# An antibody Fv against a BrnT family toxin

A tyrosine sits in a loop of our target, a bacterial BrnT family toxin, where both chains of an antibody Fv reach it. Around it lie acidic side chains, accessible backbone and a hydrophobic patch of strands.

Target: MILFEWDKAKAETNRRKHGITFEESTTVFDDAYAVFREDRVIDGELRWHVIGVASNMTVLLVAHTLRDPSVGPDEVIRIISARVATRKEKILYDENRTKDLG

Starting antibody: VH: QVQLQQSGPRLVRPSQTLSLTCAISGDSVDSSGSFWSWIRQSPSRGLEWLGRTSYHFGWENDYAVSVKSRITVNPDTSRNQFTLQLNSVTPEDTALYYCARVKRSLWSSNNFYLDYWGQGTLVTVSS VL: QSALTQPASVSGSPGQSITISCTGTSSDVGDDLVVNWYQQHPDKAPKVLLFENYKMISGVSSRFSGSKSGNTASLTISGLQAEDQADYHCSSVTTRRTMVFGGGTKLTVL

Predicted complex (target, then binder):
């Protein structure tokens, strides 16, 4: 089971700035065509980006981290930020989708 | 507890359509984050992935190039199952067929694994 | 023929460690190989042991471990037991998002 967590203050700031709730951003993780990419390591923690389709039919970029699986039985995804994908990011998503012979 | 129960005929004549059904319990065929595949196994080709169906704001299908012109995978939400249709079969389609649930790995981009498998159905294609 | 190559057979004695390799032979599986490992006993469906090269599925014995170097992934079974006698398959997802399997390795416990 995948569990999501986030900082409430960051979620509110993200909603005001980008118009995206963290709740709706979680749906991109279920997208079969989602593109996952390493972003960078900050304070020993690897940050990821995922580019995928959300519940509002919009392609988002969601910045997140993963809890160390060696600590607990369930996978936990911490949402850091979510925004509409840029044109370049949408192109990466569309290229990935068409490569799957679709 | 997820379980996959297969059914379908075990003998099919050449040129006909092979049809198999996979009934799902403990999960839903249209649940987000789960994808559904057919795989076959033969002595000459080993394990061979055939195709996948998934739901994410609409149904999407992906098929192996080797069978793309002959294969259809259909979900059925009312019966909570999915089916394989393989048209124009030949004896080379004789194999042990499995259905399976597919899960995405959240640790790496675009990696998938098969966590629950059906019991297998040996299908013989002969006249 | 397969984009992933495995040895056809390996053998070991109880208590020993053995390693099964899985090598990417096609650009379709990329330069940074990521595999999953399945165990298949006779007349049974395959069962996933490891994903992402080395991550263990819940309930799988810690005697199973995985590693990767370049385009070759390895499954290691330490403290070999009779019940480990089975076929082992590696799989990967291609750059075209299709799934491929290695040819399989028959492990015999002597």
């Amino acid at each position: 089971m995948i569990l999501f967590e986030w900082d409430k203050a960051k979620a509110e700031t993200n909603r005001r700035k980008h118009g995206i709730t963290f709740e709706e951003s979680t749906t991109v993780f279920d997208d079969a065509y989602a593109v996952f990419r390493e972003d960078r390591v900050i304070d020993g923690e690897l940050r990821w980006h995922v580019i995928g389709v959300a519940s509002n039919m919009t392609v988002l970029l969601v910045a997140h981290t993963l809890r160390d699986p060696s600590v607990g039985p369930d996978e936990v995804i911490r949402i850091i930020s979510a925004r509409v994908a840029t044109r370049k990011e949408k192109i990466l998503y569309d290229e990935n989708r068409t490569k799957d012979l679709g | 507890q997820v379980q996959l129960q297969q059914s379908g005929p075990r003998l099919v004549r050449p040129s006909q359509t092979l049809s198999l059904t996979c009934a799902i319990s403990g999960d839903s065929v249209d649940s987000s984050g789960s994808f559904w595949s057919w795989i076959r196994q033969s002595p000459s080709r080993g394990l061979e992935w055939l195709g996948r169906t998934s739901y994410h704001f609409g149904w999407e299908n992906d098929y192996a190039v080797s069978v793309k012109s002959r294969i259809t995978v259909n979900p059925d939400t009312s019966r909570n199952q999915f089916t394989l249709q393989l048209n124009s079969v030949t004896p080379e389609d004789t194999a042990l067929y499995y259905c399976a649930r597919v899960k995405r790995s959240l640790w790496s981009s675009n990696n998938f694994y098969l966590d629950y498998w059906g019991q297998g159905t040996l299908v013989t294609v002969s006249s | 023929q397969s984009a992933l190559t495995q040895p056809a057979s390996v053998s070991g004695s109880p208590g020993q460690s053995i390693t099964i390799s899985c090598t990417g032979t096609s650009s379709d599986v990329g330069d940074d190989l990521v595999v999953n490992w399945y165990q298949q006993h006779p007349d049974k469906a395959p069962k996933v042991l490891l994903f992402e090269n080395y991550k263990m599925i819940s309930g799988v014995s810690s005697r199973f471990s995985g590693s990767k170097s370049g385009n070759t992934a390895s499954l290691t079974i330490s403290g070999l037991q009779a019940e480990d006698q089975a076929d082992y398959h590696c799989s990967s997802v291609t750059t075209r998002r299709t799934m491929v399997f290695g040819g399989g390795t028959k492990l015999t416990v002597l």

Every structure and every effect on binding here is a computational judgment, with nothing measured. Heavy- and light-chain residues carry the prefixes H: and L:, target residues carry none, and numbering runs sequentially along each chain. Each round mutates the parent, the best design so far, which is replaced only when a variant outranks it.

## CDR-H3 at the strand edge

Round 1. H:S109 rests against F36 and hydrogen-bonds to its backbone. Is H:S109→D likely to reinforce the interaction?

Prediction: No, it is likely left as is, and the parent stays. Aspartate keeps both contacts and adds a salt bridge to R37, a gain perhaps offset by packing lost at V53 and A32.

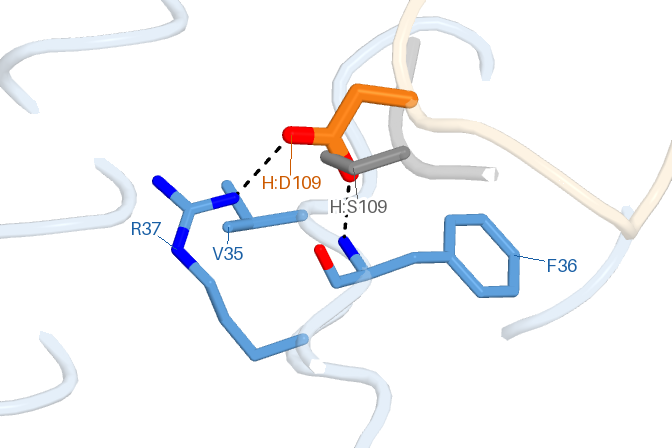
H:S109→D beside V35, F36 and R37, with the old side chain gray, the new one orange and target residues blue. Throughout, dashed lines are the polar contacts of just the one model drawn; some don't hold up in repeat predictions, and the text doesn't count them.

## CDR-H1 and CDR-H2

Round 2. H:F35 lies against A32, while H:F57 covers T27, A54, S55 and M57. Is H:F35→D with H:F57→N a neutral change for binding?

Prediction: No, it is highly detrimental. The antibody can no longer be placed reliably. Trading two rings for small polar groups probably removes hydrophobic packing, though we cannot say which matters more.

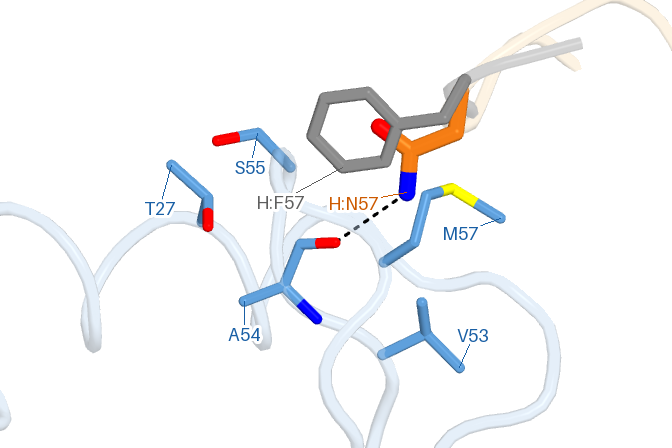
H:F57→N with T27, A54, S55 and M57.

Round 3. H:H56 contacts D30, D31 and V53, hydrogen-bonding to the V53 backbone; H:N61 only grazes Y33. Do H:H56→K and H:N61→Y make a weaker binder?

Prediction: Yes, far weaker. No dependable complex emerges to explain why. Offering a lysine to nearby aspartates is evidently no guarantee.

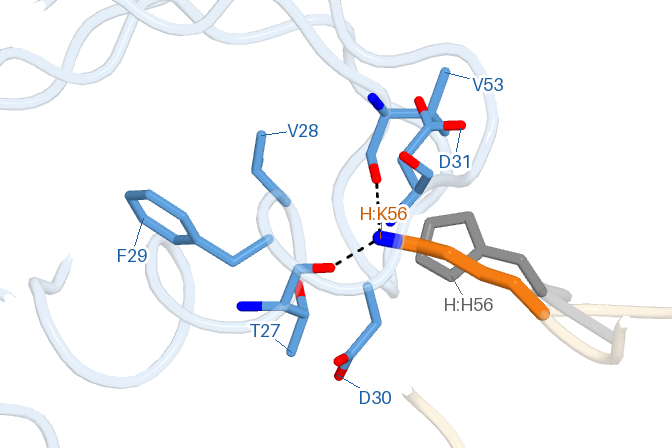
H:H56→K near D30, D31 and V53.

Round 4. H:S32 touches D30, and H:E60 leans on Y33 while pairing with the target's R97. Do H:S32→D and H:E60→R weaken or strengthen the grip?

Prediction: Neither, it is essentially unchanged, so the pair is not kept. The antibody shifts, and the arginine pairs with D31 while still touching Y33. Like charges also meet, H:R60 near R97 and H:D32 near D30, so attraction and repulsion may cancel.

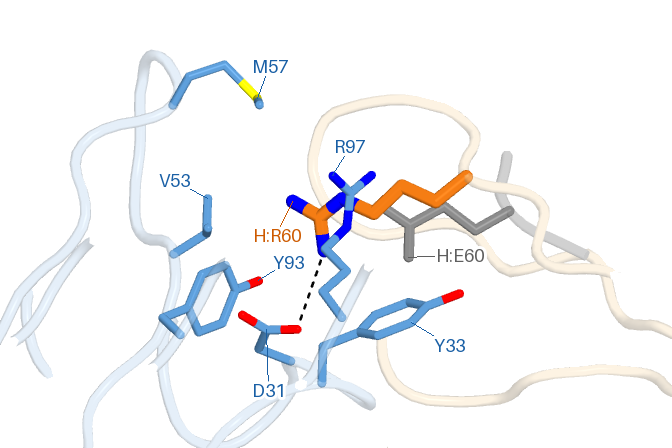
H:E60→R among the target's D31, Y33 and R97.

## Around the Y33 loop and the target's tail

Round 5. H:S54 scarcely reaches A32, and L:R96 brushes K99, D100 and L101. Should we prioritize H:S54→F with L:R96→S?

Prediction: Yes, binding rises, and this becomes the parent. The ring settles against A32 and Y33, the serine meets L101, and L:R97 gains a hydrogen bond to the K99 backbone. Filling space beside Y33 is a plausible cause, but either mutation could contribute.

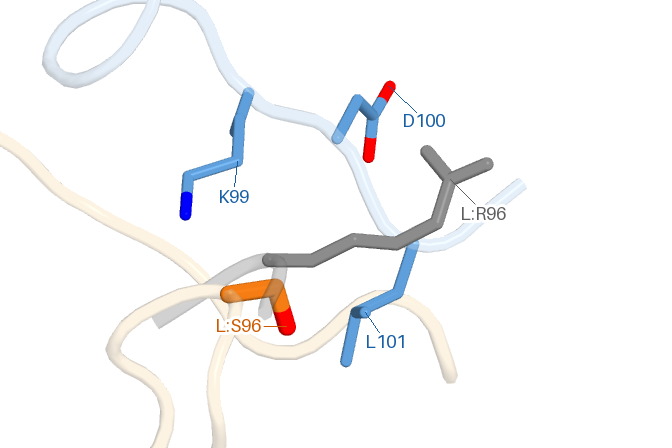
L:R96→S beside K99, D100 and L101.

Round 6. H:R104 hydrogen-bonds to the D31 backbone and lies against F36; L:S96 touches L101. Would H:R104→P with L:S96→K raise or lower binding relative to the parent?

Prediction: Lower it sharply, most likely. The binding arrangement becomes uncertain. Proline cannot donate that hydrogen bond and may distort CDR-H3, while lysine restores a long cation where the parent has just shed one.

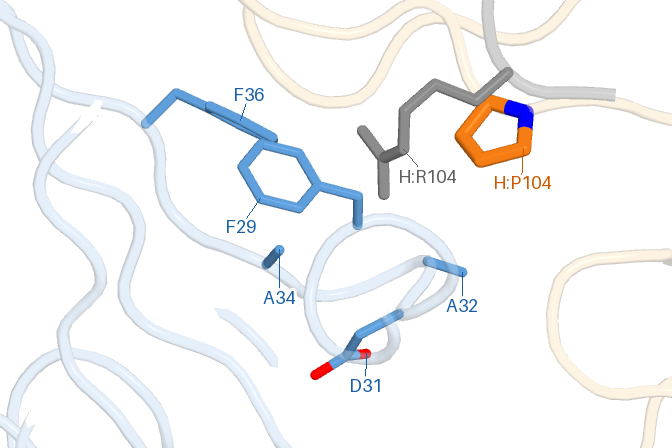
H:R104→P with D31, A32 and F36.

Round 7. H:R104 still holds D31 and F36, and L:K55 forms a salt bridge with E75. Are H:R104→K and L:K55→R likely to reinforce the interaction?

Prediction: Yes, likely reinforced, and both are carried forward. H:K104 fits against A32, A34 and F36, while L:R55 leaves E75 and just skims P69. The antibody shifts: H:H56 gives up D30 and V53 for Y33, and H:E60 hydrogen-bonds to Y33. Both mutations conserve charge, so the benefit may come from this reseating.

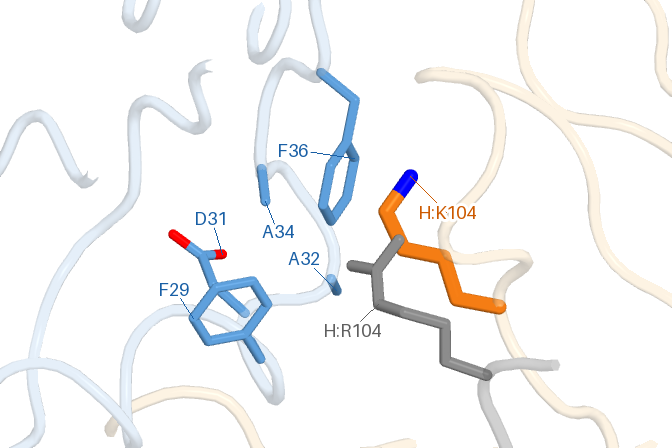
H:R104→K beside A32, A34 and F36.

## The strand patch and its neighbouring loop

Round 8. H:L106 nestles among I2, F36, L66, E75 and I77; H:F112 hardly meets A32. Is H:L106→R with H:F112→Y neutral for binding?

Prediction: No, it is detrimental. Arginine gains salt bridges to D30 and E75 and a hydrogen bond to the F29 backbone, and tyrosine bonds to the A32 backbone. Yet H:R106 misses L66 and I77, and H:K104 leaves A34 and F36. The polar gains probably fail to repay the lost packing.

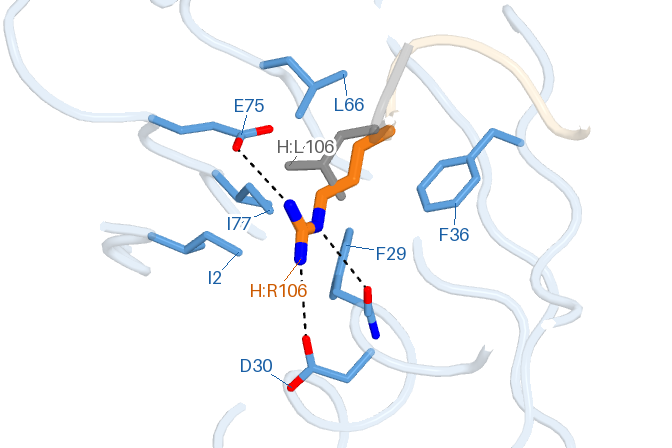
H:L106→R among I2, D30, F36, E75 and I77.

Round 9. H:F54 covers A32 and Y33, while H:H56 touches D31 and Y33 and hydrogen-bonds to the target's R97. Do H:F54→V and H:H56→W make a weaker binder?

Prediction: Yes, weaker. Valine only just reaches A32, and tryptophan lies against D30, D31 and V53. Neither contacts Y33, which may explain the decline.

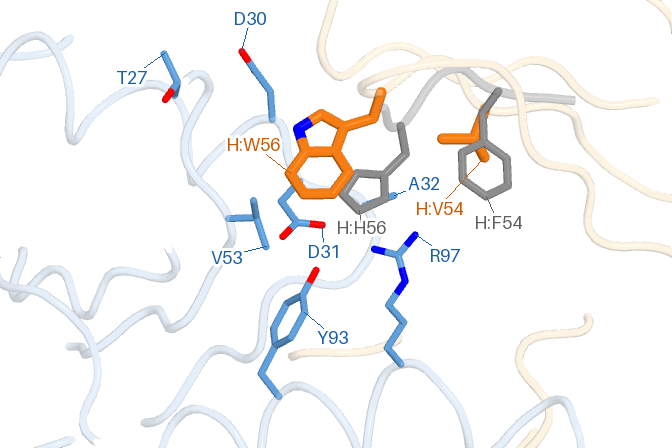
H:H56→W and H:F54→V near D30, D31, A32 and V53.

Round 10. H:L106 occupies the hydrophobic patch, and H:S109 bonds to the F36 backbone. Do H:L106→Y and H:S109→G weaken or strengthen the grip?

Prediction: They weaken it greatly, leaving no trustworthy structure to inspect. Tyrosine may be too bulky for the leucine's place, and glycine removes a hydroxyl while probably loosening the loop.

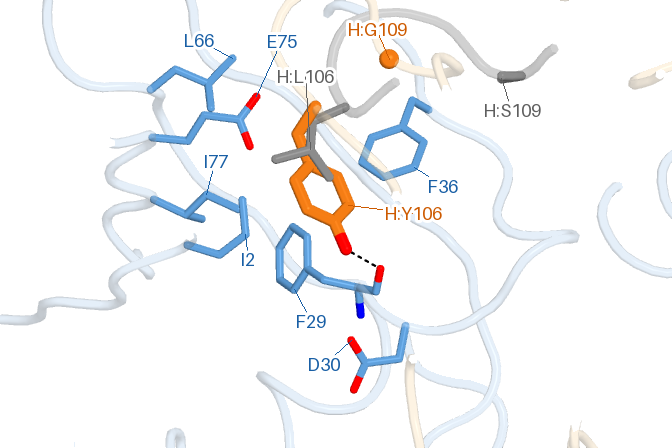
H:L106→Y and H:S109→G with I2, F36, L66 and I77.

Round 11. The parent retains H:F54 against A32 and Y33, and H:S109 bonded to F36. Should H:F54→I with H:S109→Y be a priority to make?

Prediction: No, binding falls steeply. Isoleucine keeps A32 but misses Y33, and tyrosine lies on V35 and R37 without the backbone bond. Packing also disappears elsewhere, including H:W107 against W48, suggesting a poorer fit across the site.

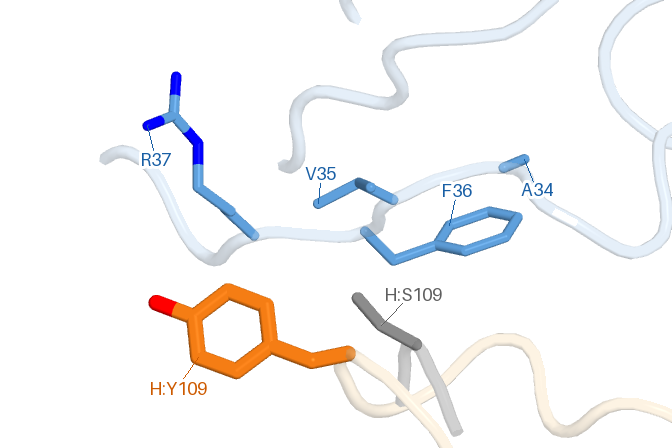
H:S109→Y beside V35, F36 and R37.

## CDR-H1 and CDR-L3

Round 12. H:F35 sits against A32. Would H:F35→Q alone be expected to raise or lower binding?

Prediction: Raise it, most likely, giving a new parent. Glutamine hardly contacts A32, so its own contacts do not explain the gain. It may let other residues settle, since H:S32 now hydrogen-bonds to D30 and H:K104 to the F29 backbone.

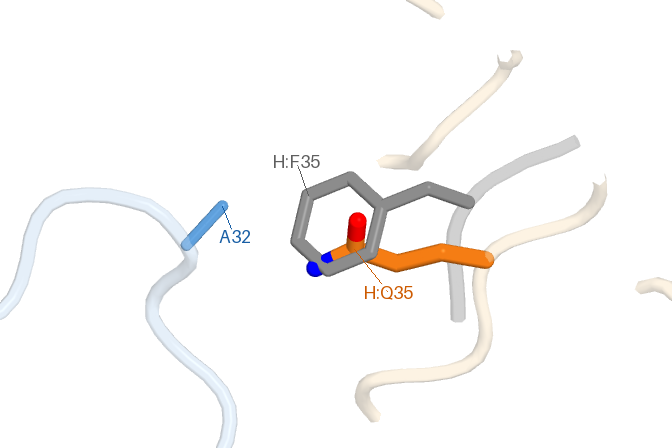
H:F35→Q next to A32.

Round 13. H:Q35 grazes A32. L:R97 contacts Y33, forms a salt bridge with D100 and bonds to the backbone of the target's R97. Are H:Q35→F and L:R97→Y likely to reinforce the interaction?

Prediction: No, likely undermined, and severely. Phenylalanine returns to A32, the H:S32 hydrogen bond disappears, and the tyrosine trades the arginine's partners for packing and hydrogen bonds at N96. Undoing round 12 presumably explains part of the fall, and losing the D100 pairing may deepen it.

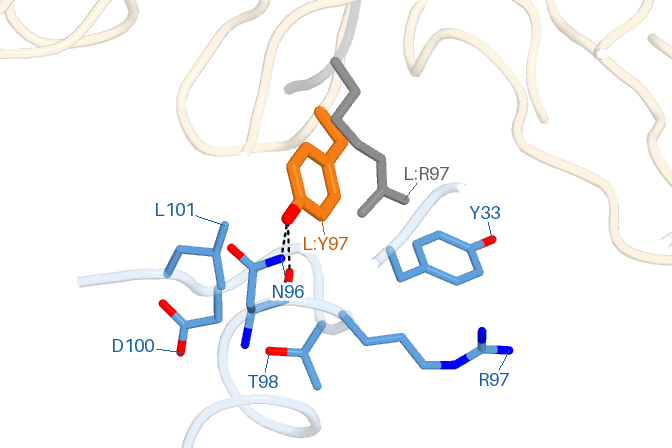
L:R97→Y among Y33, N96 and D100.

## The CDR-H3 tip and the light chain

Round 14. H:W107 spans W48, L66 and D68, while the framework residue L:F51 rests on P69. Is H:W107→Y with L:F51→Y a neutral change?

Prediction: No, it is detrimental to binding. H:Y107 keeps W48 and L66 but loses D68, and L:Y51 exchanges P69 for a hydrogen bond to E75. Both positions stay aromatic, but reduced packing may outweigh the new bond.

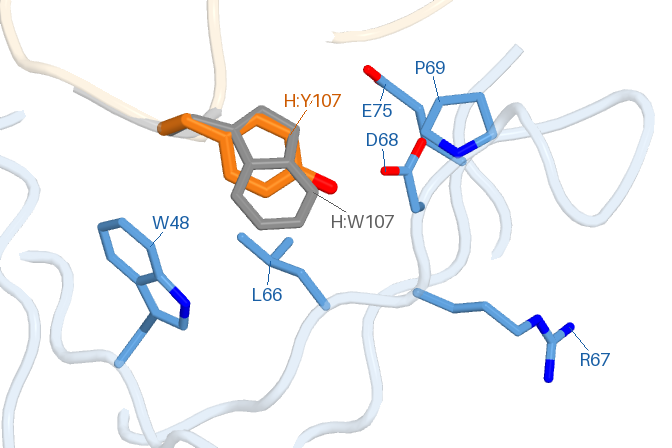
H:W107→Y with W48, L66 and D68.

Round 15. H:S105 makes only glancing contact with F36. Does H:S105→G make a weaker binder?

Prediction: Yes, weaker. Glycine touches F36 just as lightly, but its neighbours suffer: H:K104 loses its bond to F29, and H:L106 leaves F36 and L66. A new salt bridge from L:R55 to E75 does not compensate. Serine probably helps hold the loop in shape.

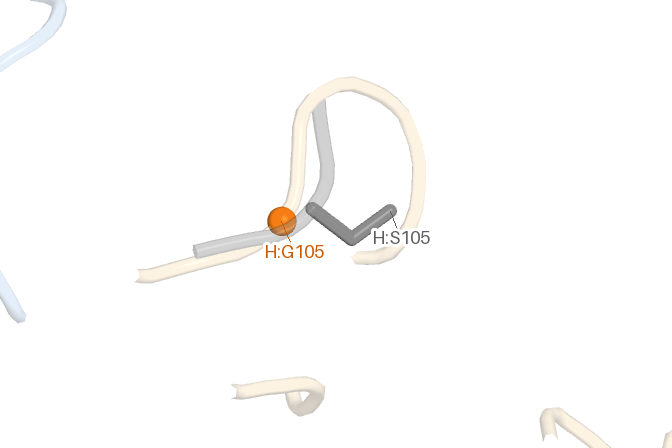
H:S105→G, with no target residue near enough to be drawn.

Round 16. H:S109 bonds to the F36 backbone, and L:R97 engages the target's Y33, R97 and D100. Do H:S109→V and L:R97→E weaken or strengthen the grip?

Prediction: They weaken it drastically, and the complex cannot be modelled with confidence. Valine lacks serine's hydroxyl, and glutamate would put negative charge near D100; either could be responsible.

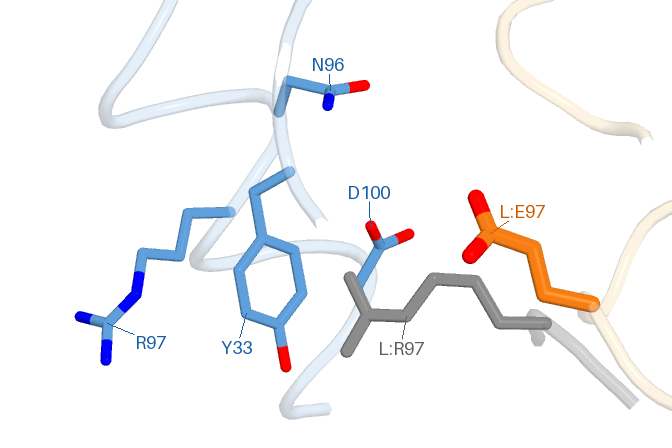
L:R97→E near the target's Y33, R97 and D100.

## The whole interface

The best design is the parent from round 12, carrying H:F35→Q, H:S54→F, H:R104→K, L:K55→R and L:R96→S. Its predicted binding is far better than the start's, and its interface is modelled confidently.

Final antibody: VH: QVQLQQSGPRLVRPSQTLSLTCAISGDSVDSSGSQWSWIRQSPSRGLEWLGRTFYHFGWENDYAVSVKSRITVNPDTSRNQFTLQLNSVTPEDTALYYCARVKKSLWSSNNFYLDYWGQGTLVTVSS VL: QSALTQPASVSGSPGQSITISCTGTSSDVGDDLVVNWYQQHPDKAPKVLLFENYRMISGVSSRFSGSKSGNTASLTISGLQAEDQADYHCSSVTTSRTMVFGGGTKLTVL

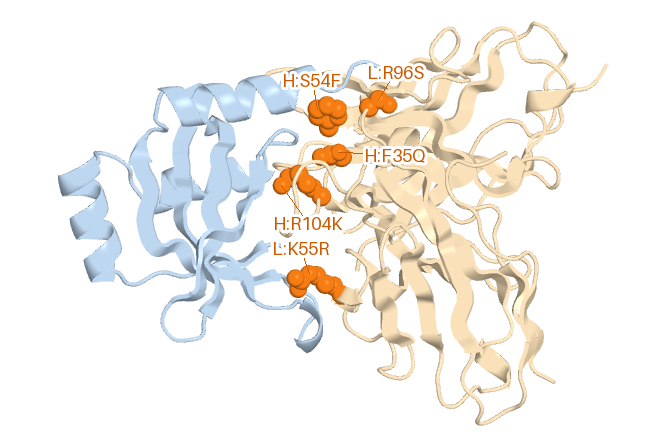
The final complex, with the target pale blue, the antibody pale orange and side chains that differ from the start as orange spheres.

What, then, does this target want? Around Y33, the predictions favor rings and well-placed polar groups: H:F54 over A32 and Y33, H:H56 between D31 and Y33, and H:E60 linking Y33 with the target's R97. Nearby, they favor hydrophobic H:F57 against V53 and M57, and positive L:R97 facing D100.

On the strands, they favor aliphatic H:L106 among I2, F36, L66 and I77, broad H:W107 over W48 and L66, and a small hydrogen-bonding residue, serine or aspartate, at H:109 for the F36 backbone. H:K104 ties the same loop to the F29 backbone.

Most of these preferences are inferred from paired mutations. Two that stand on single mutations concern residues that hardly touch the target: glutamine over phenylalanine at H:35, and serine over glycine at H:105.

The predictions disfavor variants that put glycine or proline into this stretch of CDR-H3, shrink the rings at H:54, H:57 or H:107, or remove the charge at L:97. Above all, they caution against buying a new salt bridge or hydrogen bond with the packing on the hydrophobic strands.